Side-chain changes in a nanobody designed against the Mog protein

The target was the bacterial molybdopterin biosynthesis protein Mog, with the sequence: MTGSHPQSTIPACVITVSDRCWRGEAEDLSGPLAARLLADYGIDASLLLVPDELEAIQEAIVSASKEGARLVFTTGGTGLAPRDVTPEATEALLSTRIHGLEDAMRRAGEGHAPAAALSRGLVGVTSRAPGGVLVVNAPGSSGGVKDAVGVIGPLVAHILDQLAGGDHPR

The starting binder was a 118-residue nanobody: EVQLVESGGGLVQPGGSLRLSCAASDYTFSIYSIGWYRQAPGKGREFVAAIFRSGLTDYADSVKGRFTISRDNSKNTVYLQMNSLRAEDTAVYYCAAQRYTPPSKLYWGQGTQVTVSS

Co-folded model of the target and the binder:
Amino acid sequence: MTGSHPQSTIPACVITVSDRCWRGEAEDLSGPLAARLLADYGIDASLLLVPDELEAIQEAIVSASKEGARLVFTTGGTGLAPRDVTPEATEALLSTRIHGLEDAMRRAGEGHAPAAALSRGLVGVTSRAPGGVLVVNAPGSSGGVKDAVGVIGPLVAHILDQLAGGDHPR
Amino acid sequence: EVQLVESGGGLVQPGGSLRLSCAASDYTFSIYSIGWYRQAPGKGREFVAAIFRSGLTDYADSVKGRFTISRDNSKNTVYLQMNSLRAEDTAVYYCAAQRYTPPSKLYWGQGTQVTVSS
Repeated sequence: MTGSHPQSTIPACVITVSDRCWRGEAEDLSGPLAARLLADYGIDASLLLVPDELEAIQEAIVSASKEGARLVFTTGGTGLAPRDVTPEATEALLSTRIHGLEDAMRRAGEGHAPAAALSRGLVGVTSRAPGGVLVVNAPGSSGGVKDAVGVIGPLVAHILDQLAGGDHPR
Repeated sequence: EVQLVESGGGLVQPGGSLRLSCAASDYTFSIYSIGWYRQAPGKGREFVAAIFRSGLTDYADSVKGRFTISRDNSKNTVYLQMNSLRAEDTAVYYCAAQRYTPPSKLYWGQGTQVTVSS
């Protein structure tokens, strides 16, 4: 398809991973923040809220991809707590990780707090074919979301362009 | 769209048992995660229990060990077995259905009253 550059909006899904938000015991602030920040980069995100359950996280990522999301951005479940399983759920779905972006997100967070180095969030693509989906695991805090969007937002369009034309002429 | 109907509420003595049912109007009920919530007079609605699409379950600490959630997809029904009932369990109980697909949709039932009283 042509038109991927001038006025197109990139469809995305922001998935908040939080037992407490899912139960209704806390308000989800990080998901809506992520969606607002991603909009600055021409990314139109729908919102999803899931518990810290591996199968729920995987289902949400797969469903968002099937519905046309080109970016799936998760927030929450990236630490060391026993129920933090977002990286494990995500890793099984990725064909290729982008280790440099994982590191860049941690480095951006370290400017605010040393504990950012503890994040286990992944960045990768489900496939290196044109239909591949970029998946990004951000921390659950508002600062973590801001750092992650600041790092990946400028690059999303470029990453998707590489997937679309990286191997051969069409 | 799914419509949910709760049933099985009533008046019961402390220590007694009730089984609540949440029945759905739609064959595709199996694609939803189902939760039970309750609201006592003058209080906010609080989480009670959930059964996920995978079959895994979750419970509020206040009901763990006393309540059991289960689902029968062939009947499009989720059950909440409530044992060892206490006065503080008195509330209107609501079921809610959600699936993990964008855009997210949350469907609520109308509620069923549970009263635990001598």

The site on Mog comprised helical W22 and R23, a strand from L47 to V50, a loop bearing P51 and E53, and a helical face from E55 to E67. The nanobody initially met R23 with its framework and CDR2, laid CDR2 against several glutamates, and spread CDR3 from W22 to the helical face. Both chains are numbered sequentially, without an antibody scheme. All structures and outcomes were computed rather than measured, with shifts in binding reflecting how a structure prediction model scored each interface. Each round changed the baseline, the best nanobody up to that point.

The first round combined R53F and S54Y in CDR2. R53 had formed a salt bridge with target E59, and S54 had rested against target E55. Predicted binding was weaker, and the pair was discarded. The variant could not be placed reliably. Two aromatic rings may have suited this acidic patch poorly, although their effects could not be separated.

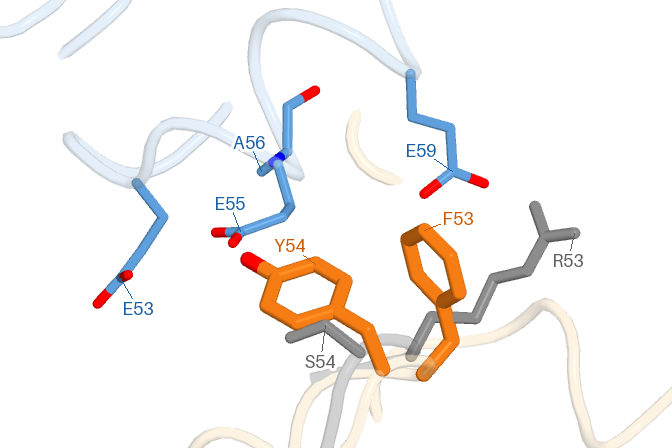
R53F and S54Y overlaid on the baseline pose near target E53, E55, A56 and E59, with old side chains gray, new ones orange and target residues blue. Only one of the repeated predictions is pictured each time, with dashes for its possible hydrogen bonds; the text counts only contacts that most of the models share.

L56V shortened a CDR2 residue that only grazed target E53. The variant outperformed the starting design in silico and became the baseline. Valine made the same marginal contact, so the contacts did not explain the gain.

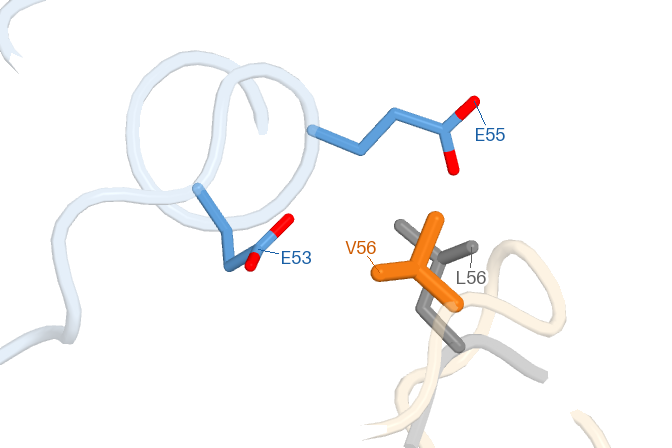
L56V beside target E53 and E55.

D58Q neutralized the CDR2 aspartate that formed a salt bridge with target R23. The change was expected to reduce affinity greatly and was dropped. No dependable pose emerged, plausibly because glutamine can hydrogen-bond to arginine but cannot balance its charge.

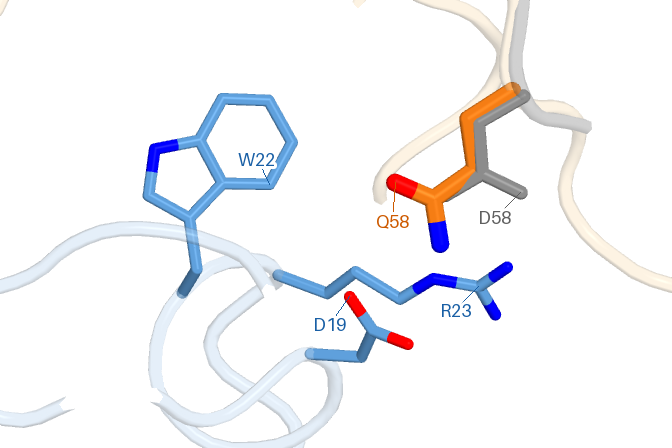
D58Q overlaid on the baseline pose, with target D19, W22 and R23.

In CDR3, Q98R was paired with T101S. Q98 had hydrogen-bonded to target W22, while T101 lay against target S63. The pair was far inferior by the score, and the baseline stood. The binding geometry was uncertain, and this round could not assign the loss to either change.

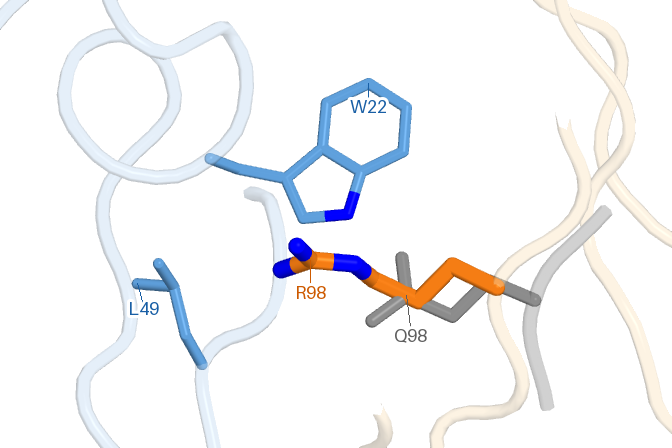
Q98R overlaid on the baseline pose, with target W22 and L49.

Y100S removed a CDR3 ring that contacted target W22, V50, P51, A56, E59 and A60. Predicted binding was much weaker, so tyrosine stayed. The model found no convincing arrangement, probably because serine was too small to cover this largely nonpolar surface.

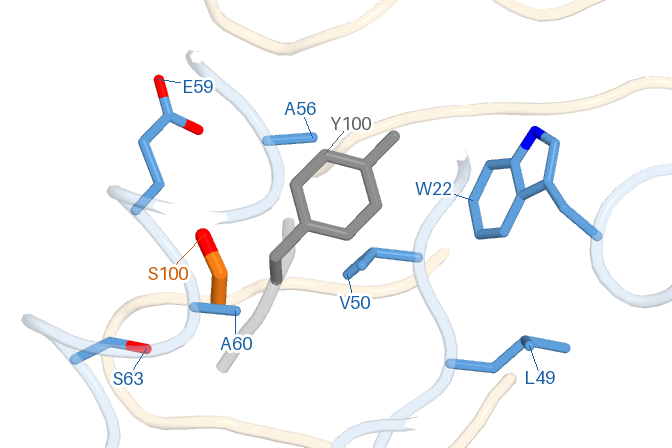
Y100S among target W22, L49, V50, A56, E59, A60 and S63.

T101Y enlarged the CDR3 residue lying against target S63. The variant underperformed badly in silico and was set aside. It had no reliable pose, and a likely inference was that tyrosine could not fit so close to the helix.

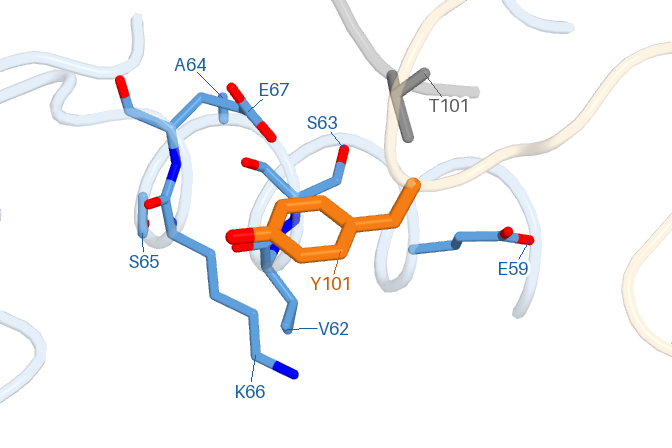
T101Y overlaid on the baseline pose, near target E59 and V62 to E67.

The next round combined Q98R with S104N. Q98 had its hydrogen bond to target W22, and S104 only brushed target L47 and L48. Predicted binding was stronger, and both changes entered the baseline. R98 lay against W22, while N104 contacted L48 and hydrogen-bonded to the backbone of target L49. Binder A50, Y100 and P102 lost contact with target W22, A60 and A64, respectively. Arginine can stack on tryptophan, and asparagine can pair with an exposed strand edge, so either change might have helped. Q98R was evidently tolerable in this combination.

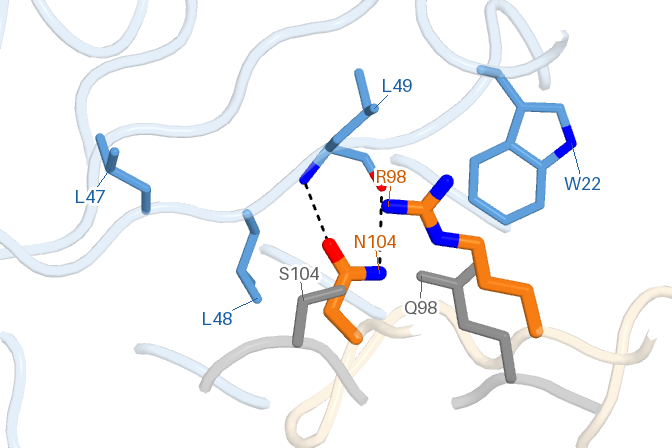
S104N and Q98R with target W22, L47, L48 and L49.

Y59W altered a CDR2 residue then in faint contact with target R23. Predicted binding was essentially unchanged, and tyrosine was retained. Tryptophan was equally peripheral, suggesting that its larger ring found nothing more to engage.

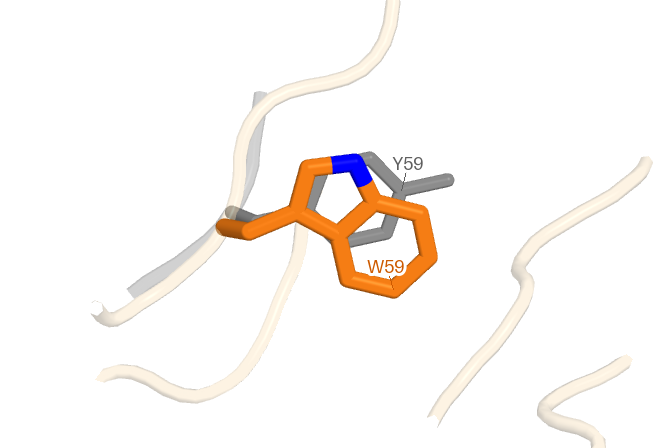
Y59W, with no target residue near enough to draw.

S54H replaced a CDR2 serine that skimmed target E53 and E55. The change was expected to reduce affinity and was not kept. Histidine met E55 and hydrogen-bonded to target E59, but binder T101 lost its contact with E59. The added bond may have come at the expense of neighbouring packing.

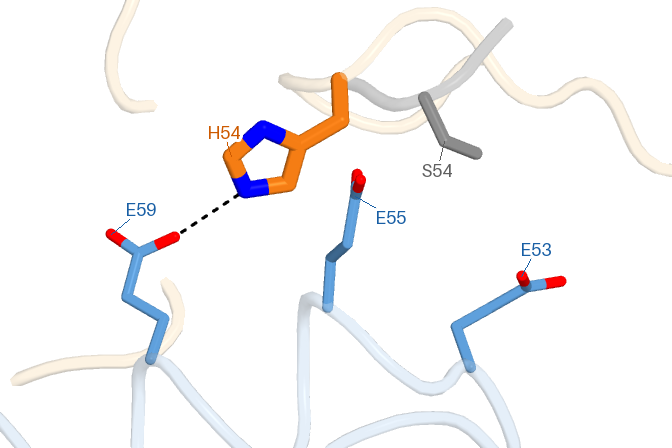
S54H with target E53, E55 and E59.

R53T replaced the CDR2 arginine that formed a salt bridge with target E59. This variant was far superior by the score and became the baseline. Threonine had no consistent target contact, leaving the gain unexplained by any new interaction. Possibly the salt bridge had not repaid the cost of confining a long, flexible side chain.

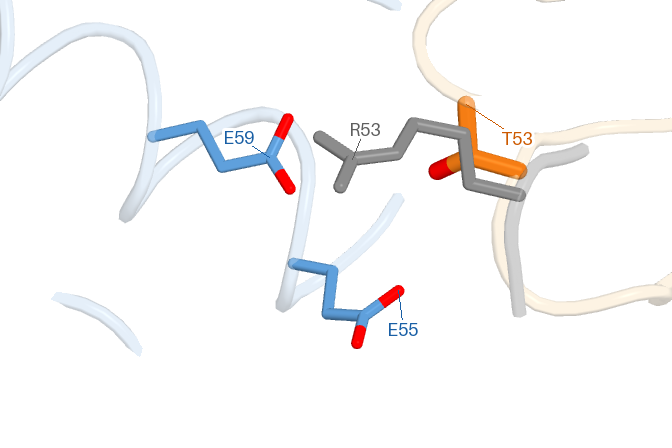
R53T with target E55 and E59.

In CDR1, S33L changed a serine that sat against target W22. Predicted binding was much weaker, and serine remained. The complex could not be modelled with confidence, perhaps because leucine crowded the space needed by the tryptophan.

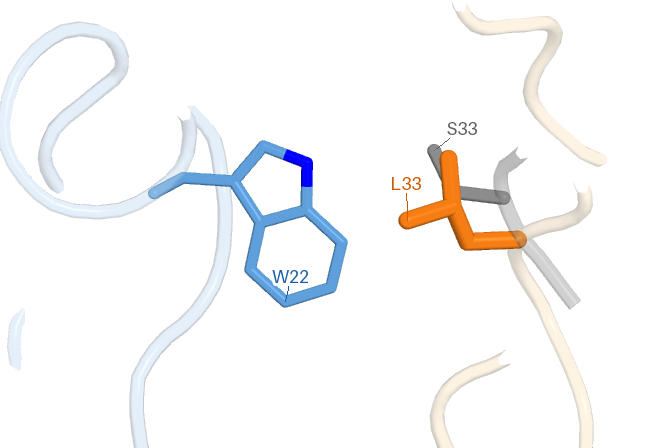
S33L beside target W22.

F52L exchanged the CDR2 ring resting on target P51 and E53 for a branched side chain. It underperformed in silico and was discarded. Leucine kept E53 but lost P51, and binder S54 and V56 lost their hydrogen bond and packing, respectively, with E53, although binder N104 gained packing against target L49. The ring probably helped seat CDR2 on the target loop.

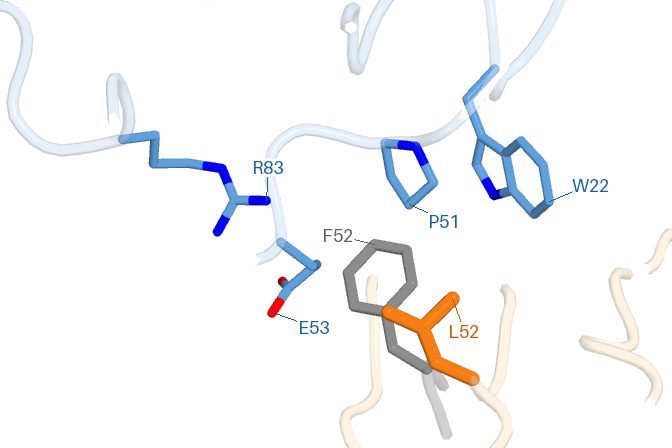
F52L with target W22, P51, E53 and R83.

V56Y replaced the CDR2 valine, which by then packed against target E53. The change was expected to reduce affinity sharply, so valine stayed. Tyrosine contacted target R83 instead, and binder F52 gained contact with target W22. Together with the earlier advantage of valine over leucine, this suggested a preference for a compact side chain.

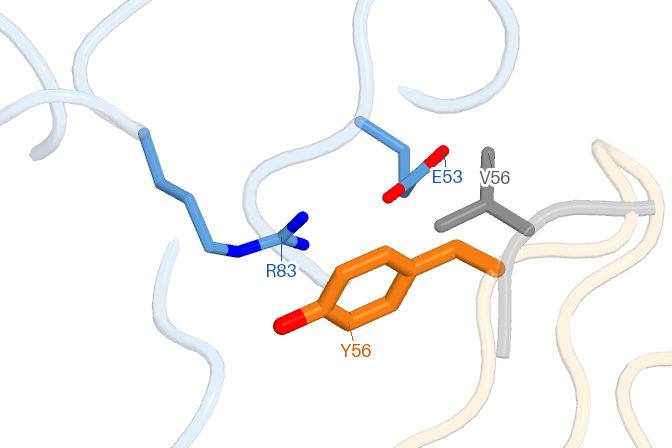
V56Y with target E53 and R83.

R99I changed a CDR3 residue that scarcely reached target W22. The variant was inferior by the score and was not adopted. Isoleucine touched W22 just as lightly, so the contacts offered no explanation, though loop shape or the loss of positive charge near an acidic target might have mattered.

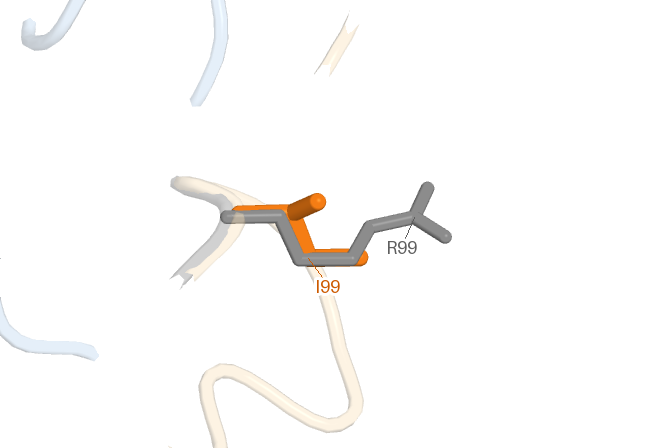
R99I, with no target residue near enough to draw.

R99A was then combined with Y100L. R99 had grazed target W22, whereas Y100 covered target W22, V50, P51 and A56. Predicted binding was far weaker, and neither change was kept. A99 had no stable contact, and L100 retained W22 and A56 but traded V50 and P51 for target E59. Binder F52 gained contact with W22, while binder S54 lost its hydrogen bond to target E53. Loss of the ring was a plausible cause, given Y100S, but R99A could also have contributed.

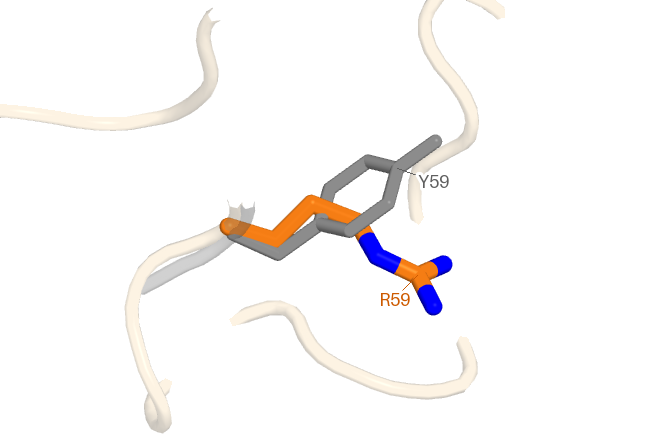
Y59R, with no target residue near enough to draw.



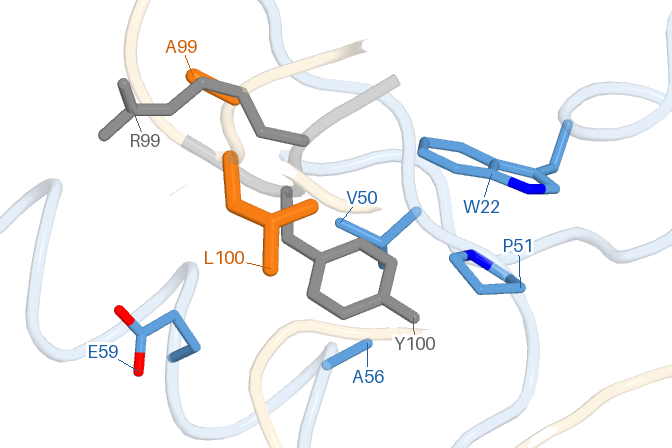
Y100L and R99A with target W22, V50, P51, A56 and E59.

T101S removed a methyl group from the CDR3 residue against target S63. It underperformed in silico, and threonine was retained. Serine only brushed target L48 and S63. Binder F52, S54 and Y100 gained contacts with target W22, E55 and E59, respectively, while binder V56 lost target E53. Since tyrosine had also fared poorly here, threonine seemed close to the size this position accommodated.

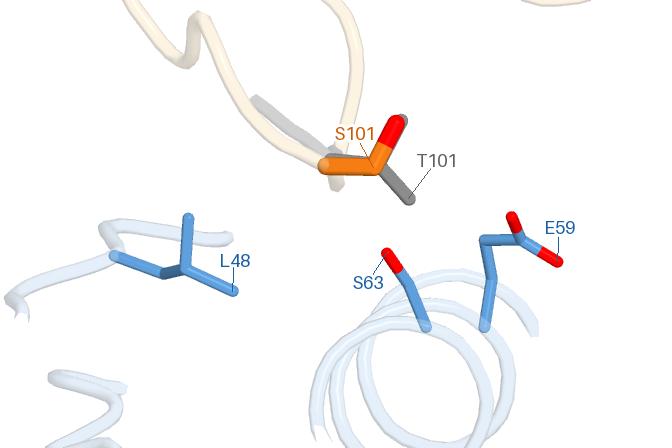
T101S with target L48, E59 and S63.

The best design overall carried R53T, L56V, Q98R and S104N, had a confidently modelled interface, and far outperformed the start in silico. Its sequence was: EVQLVESGGGLVQPGGSLRLSCAASDYTFSIYSIGWYRQAPGKGREFVAAIFTSGVTDYADSVKGRFTISRDNSKNTVYLQMNSLRAEDTAVYYCAARRYTPPNKLYWGQGTQVTVSS

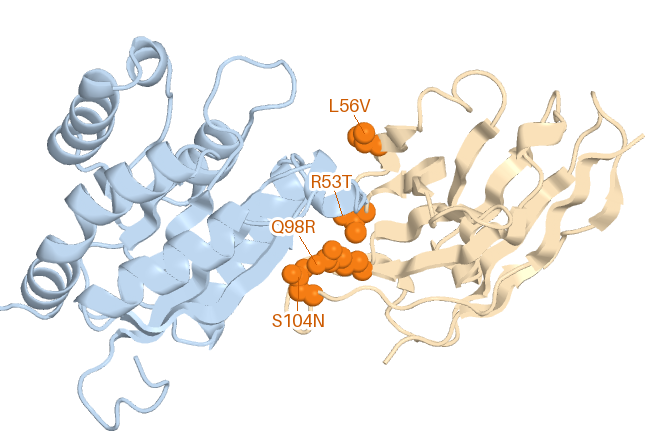
The final complex, with the target pale blue, the binder pale orange and the side chains that differ from the start as orange spheres.

The predictions favored a binder that surrounded target W22 and R23. Around W22, this meant a small residue at binder position 33 and an aromatic ring at 100 that also reached target V50 and P51. R23 called for a negative charge at binder position 58, accompanied by framework Y37 and F47 and a hydrogen bond from the backbone of Y59. That residue's side chain seemed to matter little: Y59R, tried directly after R99I and not kept, left predicted binding about the same although the arginine only grazed R23. The target loop at P51 and E53 was best served by an aromatic ring at binder position 52 and compact residues at 53, 54 and 56. In CDR3, the predictions favored threonine at 101 against the helix, arginine at 99, and R98 with N104, supported only as a pair, along W22 and the target strand. They disfavored bulk at binder positions 33, 54, 56 and 101, loss of the rings at 52 and 100, and neutralizing D58. Salt bridges had to be judged individually, since the one to target R23 appeared important while the one to target E59 was dispensable.